Student: The target is an EthD domain-containing protein from Sphingomonadales, with this sequence: MTVTVITLLKRREGMSREDFRDYYETSHRHIGEKVLSGYATRYVRRFLTPTDGVDQTCDADVVMEIDFPDEATRDACFAAMGDPETIAMIVEDEKKLFDRSRIRTFSVTEAVSDLPPVG

The starting minibinder is: DEEEEEEEEEREEVREEFEELVEELERKIDEEDDDDDEDRKVLESLKIFLEVFDEYGLNPELVKIILKEMREKLKEDDFQEIKFIIPEFFLNL

The two are predicted to dock like this:
């Protein structure tokens, strides 16, 4: 059964949304892909823009999703991430883009409606 | 100001608790008859994280909760279970 982890992430102070997305996709994403390869089935970044155009301090800038095929695979991935060299690599790059004081991670319980086909 | 000083004091208290946990883990690993490389890696990972604690801007209240879980695993000598806690709460991809 697929296991989904959702993290709400905030760009660091002094960084525009555009610079945040560019850095995430050109640098930090590759770290994520390296670490998650062999474990995760999906790694998604959903970059958010307020529809009213108003930035609020409480807002997240990205909803990041990781899907694993099961809990055992998720746990194996987290165990591998606990390696000192891997920790150092992730930690150093996080400082360049995230405001860690505003990060929240969630497990997911999903409820899905069956809808008629479009069209 | 006064609120900023209280937060700094709380952060320092949490750092001291983290340091004490690392020292306790080290003592328990040193007391093992067998030198377990995997247990030493868990210790090394915690030391790295402790070194960068202030640079991360971590919420002291979150860290207190995590330290409580780590201490519970330490009481049960479940050293390898501690390595799951660091990535889940501290590392972000």

Tutor: All structures and binding effects discussed here come from structure-based prediction rather than measurement.

Student: What does S45->D/F90->R do?

Tutor: It is predicted to diminish binding. Binder S45 originally hydrogen-bonds to the backbone of target G82, and the backbone of binder F90 to target R100. The mutant cannot be placed reliably, so its contacts are unknown. An arginine near target R100 might be repelled, but either edit could be responsible.

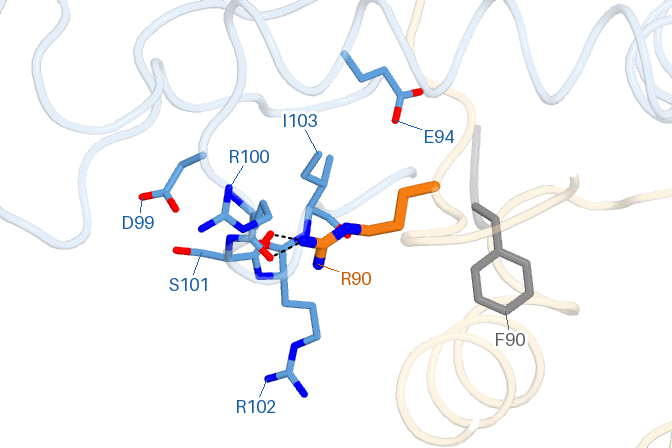
F90->R near target E94, R100 and I103, with the old side chain gray, the new one orange and target residues blue. These views use one predicted model apiece and draw its polar contacts as dashes; the text goes by what most predictions agree on, which may be fewer bonds.

Student: And Y56->G/N59->D?

Tutor: This mutant is more likely to bind, by the model, and becomes the current lead. Binder Y56 lay against target V91, K95 and R100, whereas glycine only grazes target S101. Loop position 59 makes no lasting contact either way. Elsewhere, binder K41 gains a salt bridge to target D83, I48 reaches target I87, and V52 meets target R100. A smaller, more flexible loop may let the second helix settle.

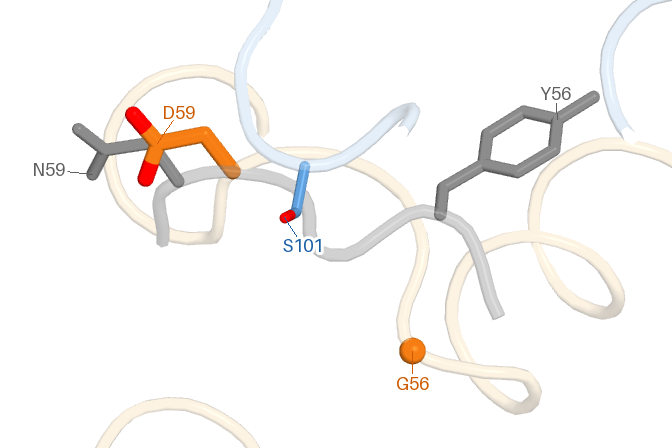
Y56->G/N59->D near target S101, with the old binder laid onto the new pose.

Student: How does K83->E/P87->A/L93->K fare?

Tutor: It is predicted to diminish binding sharply, leaving no dependable pose. In the current lead, binder K83 touches target G82, and P87 rests on target F78 and M81. The binder's terminal L93 sits among target G32, V35, L36, Y43 and I90. Burying a charged lysine in that greasy pocket is a plausible cause, though the other edits may contribute.

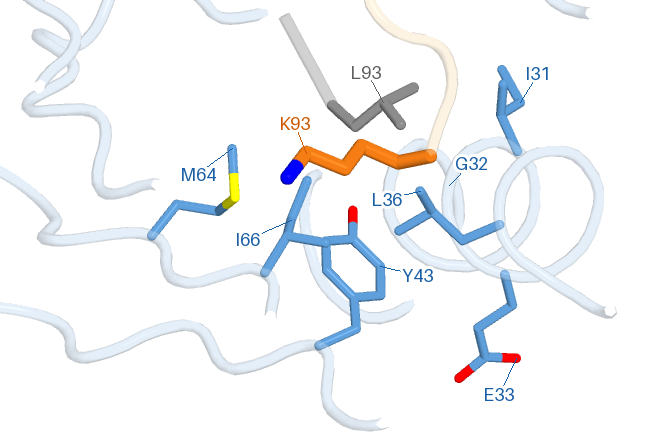
L93->K laid onto the earlier design's pose, near target G32, L36, Y43 and I66.

Student: What about L91->A alone?

Tutor: Predicted binding is about the same, so the leucine stays. It touches target M81, I87 and I90, while alanine keeps only I90. Those extra contacts appear dispensable.

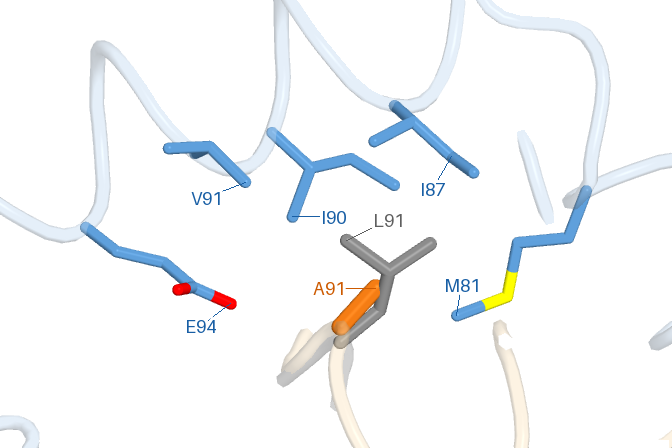
L91->A near target M81, I87 and I90.

Student: What comes of D30->A/E88->A/L93->V?

Tutor: The model sees little difference, and the edits are not kept. Binder position 30 is off the interface, and A88 touches target F78 as glutamate did. V93 loses target V35 and a backbone hydrogen bond to target H28, but retains those to target Y24 and Y43. The pocket seems to tolerate a smaller hydrophobic residue.

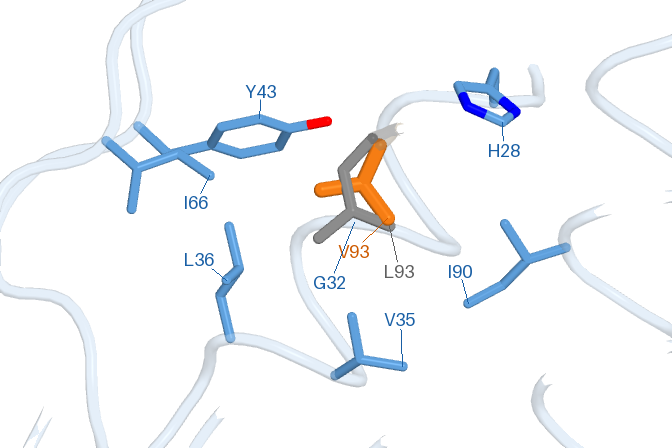
L93->V among target G32, L36, Y43 and I90.

Student: And I48->M/L91->F?

Tutor: This mutant is far less likely to bind, by the model, and has no reliable placement. Binder I48 had covered target P84, I87 and A88, with L91 against target M81, I87 and I90. Both replacements remain hydrophobic, so shape may be the trouble, but the two effects cannot be separated.

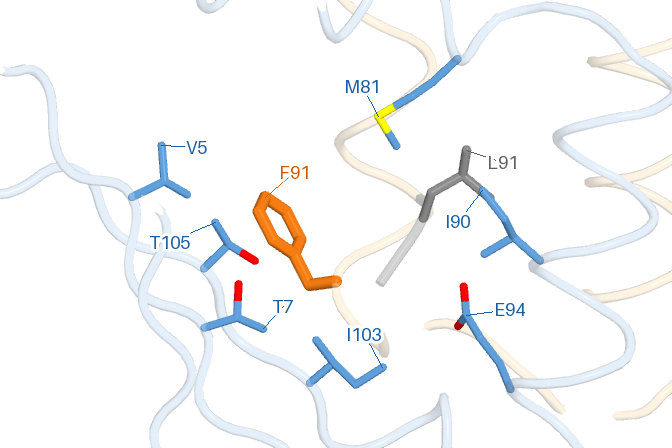
L91->F laid onto the earlier design's pose, near target M81, I90 and E94.

Student: What happens with K41->M/L58->I/D59->S?

Tutor: The combination is predicted to diminish binding. Binder M41 still touches target D83 and P84 but cannot form lysine's salt bridge with D83, which may account for the decline. Binder I58 only brushes target R100, and S59 makes no stable contact. Binder F49 also loses target I87 and V91.

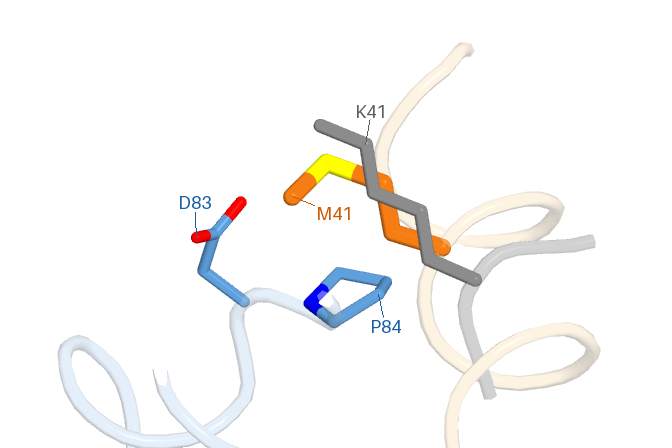
K41->M beside target D83 and P84.

Student: What about K41->E/V52->I/E55->V?

Tutor: Binding is predicted to diminish greatly, and the pose becomes uncertain. The edits remove the charges behind two salt bridges, binder K41 to target D83 and binder E55 to target K95, and the new glutamate could repel D83. Binder V52, which lay against target R100, also grows. Lost charge pairing is a reasonable inference.

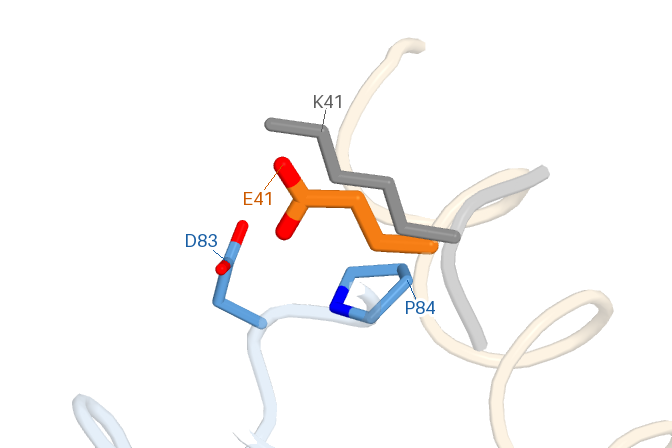
K41->E beside target D83 and P84.

Student: How about S45->W/E55->W/L93->I?

Tutor: By the model, it is less likely to bind. Binder S45 made only glancing contacts, while W45 presses on target G82 and I87 and hydrogen-bonds to the G82 backbone. W55 lies along target E94, K95 and R100, and I93 stays in its pocket. However, the salt bridges to target K95 and D83 both disappear, and the added bulk apparently fails to compensate.

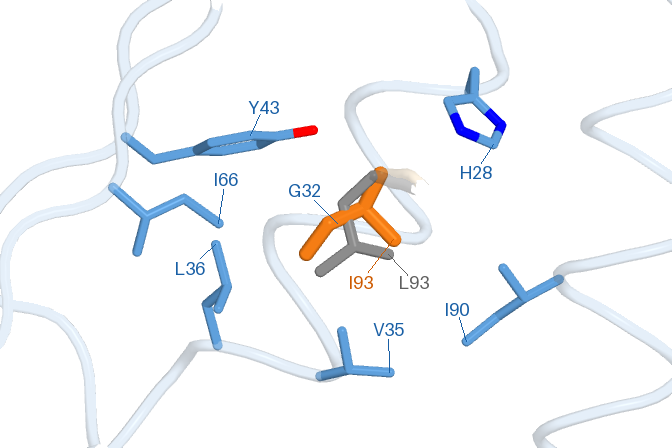
L93->I among target G32, V35, L36 and I66.

Student: What does E5->A/L58->E/P87->G do?

Tutor: It is predicted to boost binding substantially and becomes the current lead. Binder L58 only skimmed target R100 and S101, but E58 forms a salt bridge with R100. Replacing proline with glycine in the fourth helix lightens contact with target F78 and M81, and binder F90 now lies against target I87 and V91. Position 5 is off the interface. Both the charge pair and the repacking could help.

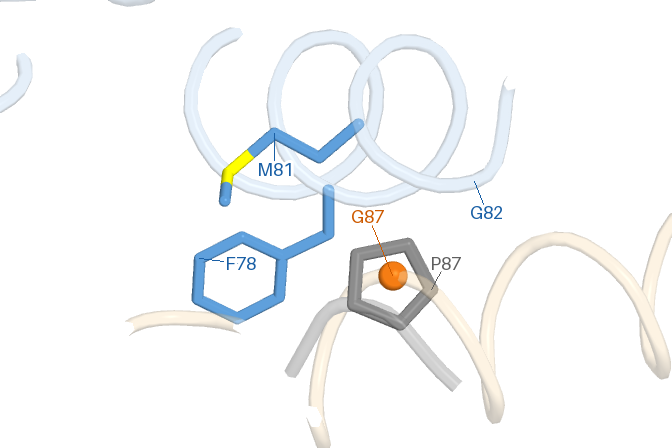
P87->G beside target F78, M81 and G82.

Student: And F84->I by itself?

Tutor: That edit is predicted to boost binding, and it joins the current lead. The binder's phenylalanine touched target D75 and F78, whereas isoleucine touches F78 and A79. A compact hydrophobic side chain may fit this face of the target helix better than a ring.

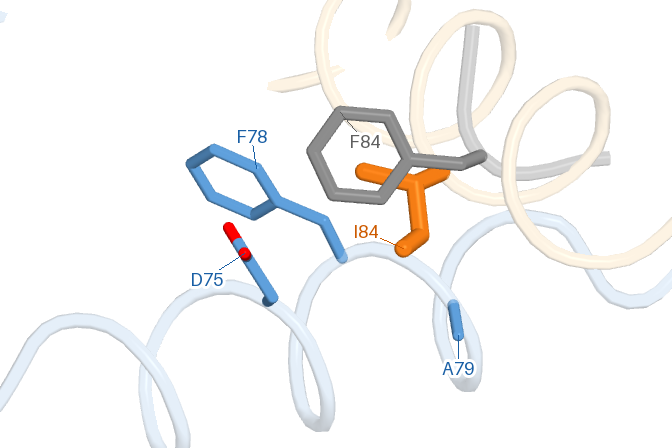
F84->I beside target D75, F78 and A79.

Student: Does I48->L matter?

Tutor: Predicted binding is essentially unchanged, so isoleucine remains. Both side chains cover target P84 and I87, suggesting that either branching pattern suits this patch.

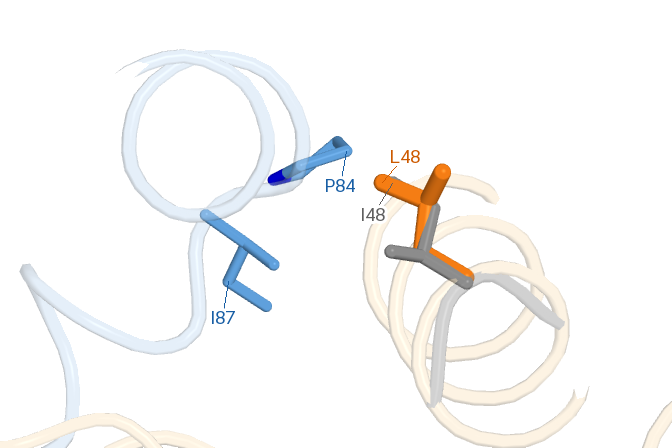
I48->L beside target P84 and I87.

Student: What about G87->F/L91->M?

Tutor: The model finds this mutant much less likely to bind. Binder F87 leans on target F78 and M81, which glycine hardly touched. Binder L91, by now nestled against target V5, I66, F78 and M81, gives way to a methionine contacting target I87 and I90 instead. Binder F90 loses target I87 and V91. The new ring may push the binder's tail out of position, though neither edit is isolated.

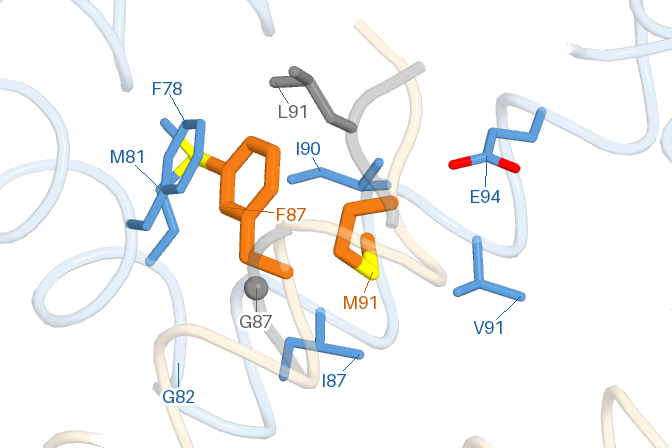
G87->F/L91->M near target F78, M81, I87 and I90.

Student: How does K83->L/I86->L/L91->A turn out?

Tutor: It is predicted to boost binding, making it the current lead. Binder L83 contacts target A79 and G82 as lysine did, without bringing a charge to that small nonpolar patch. L86 only grazes target G82 and I87. A91 keeps target F78 and M81 while giving up V5 and I66, and binder K41 regains its salt bridge to target D83. L91->A was neutral in an earlier design, so the benefit may lie with the other edits.

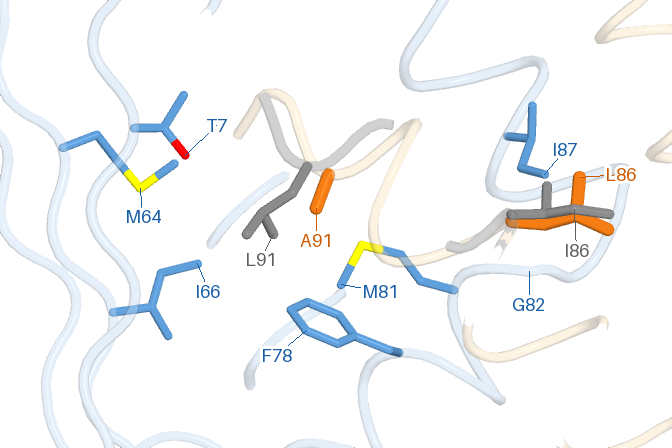
I86->L/L91->A near target F78, M81, G82 and I87.

Student: And I48->M/E88->L/A91->W?

Tutor: These edits are predicted to diminish binding. Binder M48 adds target A88 to its contacts, L88 stays on target F78, and W91 reaches beyond target F78 and M81 to L36, I66, F68 and C77. Binder L93 shifts from target M81 to M64. The richer packing does not explain the decline, although tryptophan could be crowding the pocket.

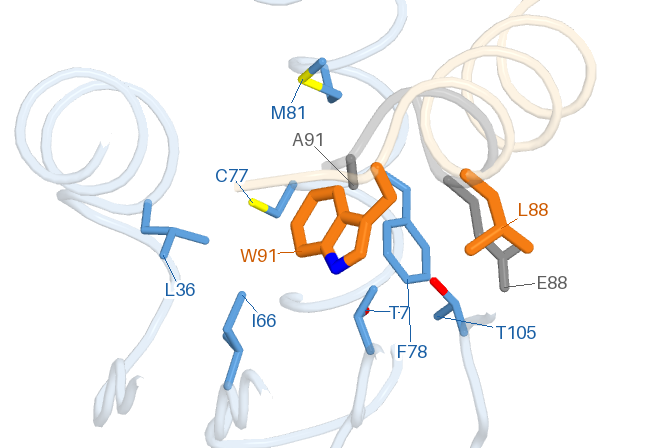
E88->L/A91->W near target L36, I66, C77, F78 and M81.

Student: What comes of V63->T/E88->A/L93->V?

Tutor: It is about as likely to bind, by the model, and is not adopted. Binder position 63 has no lasting target contact, and A88 still meets target F78. V93 loses target V35 and M81 but preserves the backbone hydrogen bonds to target Y24 and Y43, which may matter more than filling the pocket completely.

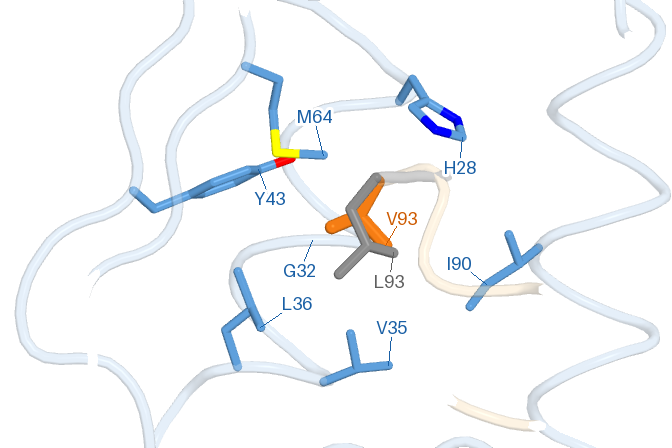
L93->V among target G32, L36, Y43 and I90.

Student: What does E88->A do alone?

Tutor: It leaves predicted binding about level, and glutamate stays. Either residue touches target F78, so the acidic group seems to add little.

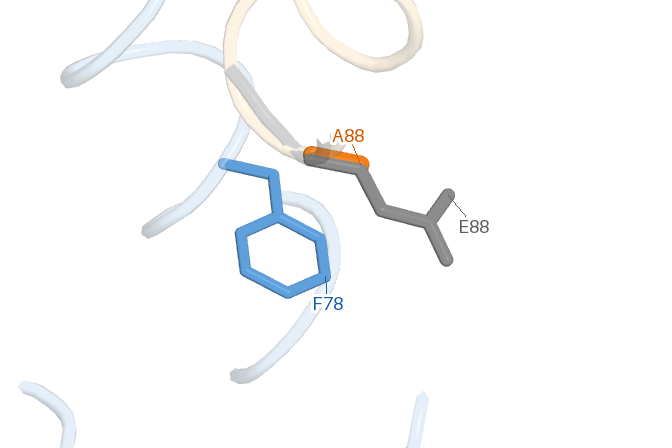
E88->A beside target F78.

Student: And E32->M?

Tutor: No real change in binding is predicted, and the edit is dropped. This binder loop position makes no lasting target contact with either side chain.

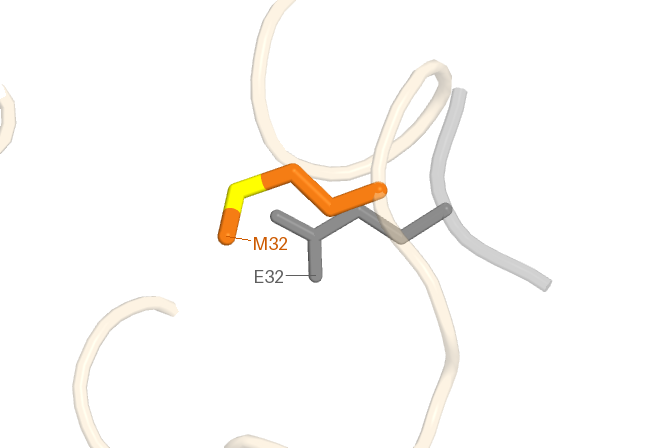
E32->M, with no target residue close enough to be drawn.

Student: How about E44->A/E88->A?

Tutor: Predicted binding holds steady, so the current lead stands. The binder's alanines touch target P84 and F78 just as the glutamates did, suggesting that neither contact needs a long or charged side chain.

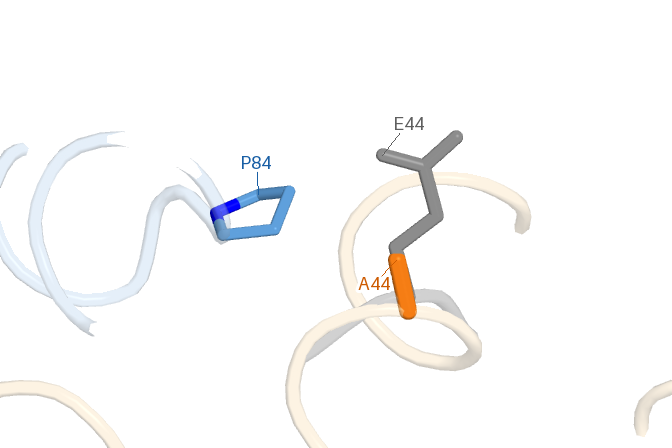
E44->A beside target P84.

Student: Which design is best overall?

Tutor: The one carrying E5->A/Y56->G/L58->E/N59->D/K83->L/F84->I/I86->L/P87->G/L91->A. By the model, it is far more likely to bind than the starting design, and its interface is predicted with confidence.

Its sequence is: DEEEAEEEEEREEVREEFEELVEELERKIDEEDDDDDEDRKVLESLKIFLEVFDEGGEDPELVKIILKEMREKLKEDDFQEILIILGEFFANL

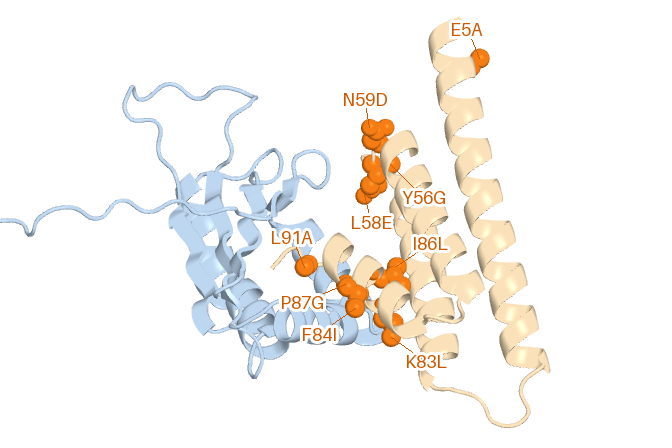
The whole final complex, with the target pale blue, the binder pale orange and side chains that differ from the start as orange spheres.

Student: So what does this target want from a binder?

Tutor: The predictions favor a tail that tucks into the target's hydrophobic pocket. Leucine or valine at binder position 93 fits among target G32, L36, Y43 and I90, with its backbone bonded to target Y24 and Y43. Binder N92 hydrogen-bonds to target H28 and E94, although it is never varied.

They also favor complementary charges on and just after the second helix: binder K41 for target D83, E55 for target K95 and R100, and E58 for target R100. Nonpolar packing comes from binder I48 or L48 on target P84 and I87, V52 and F90 on target V91, and L83 and I84 around target A79. The best design has glycine at binder positions 56 and 87 and alanine at 91, while 44 and 88 tolerate alanine.

The predictions argue against a charge at binder position 93, removing the salt bridges, and aromatic bulk at 87 or 91, though each warning comes from mutants with several edits.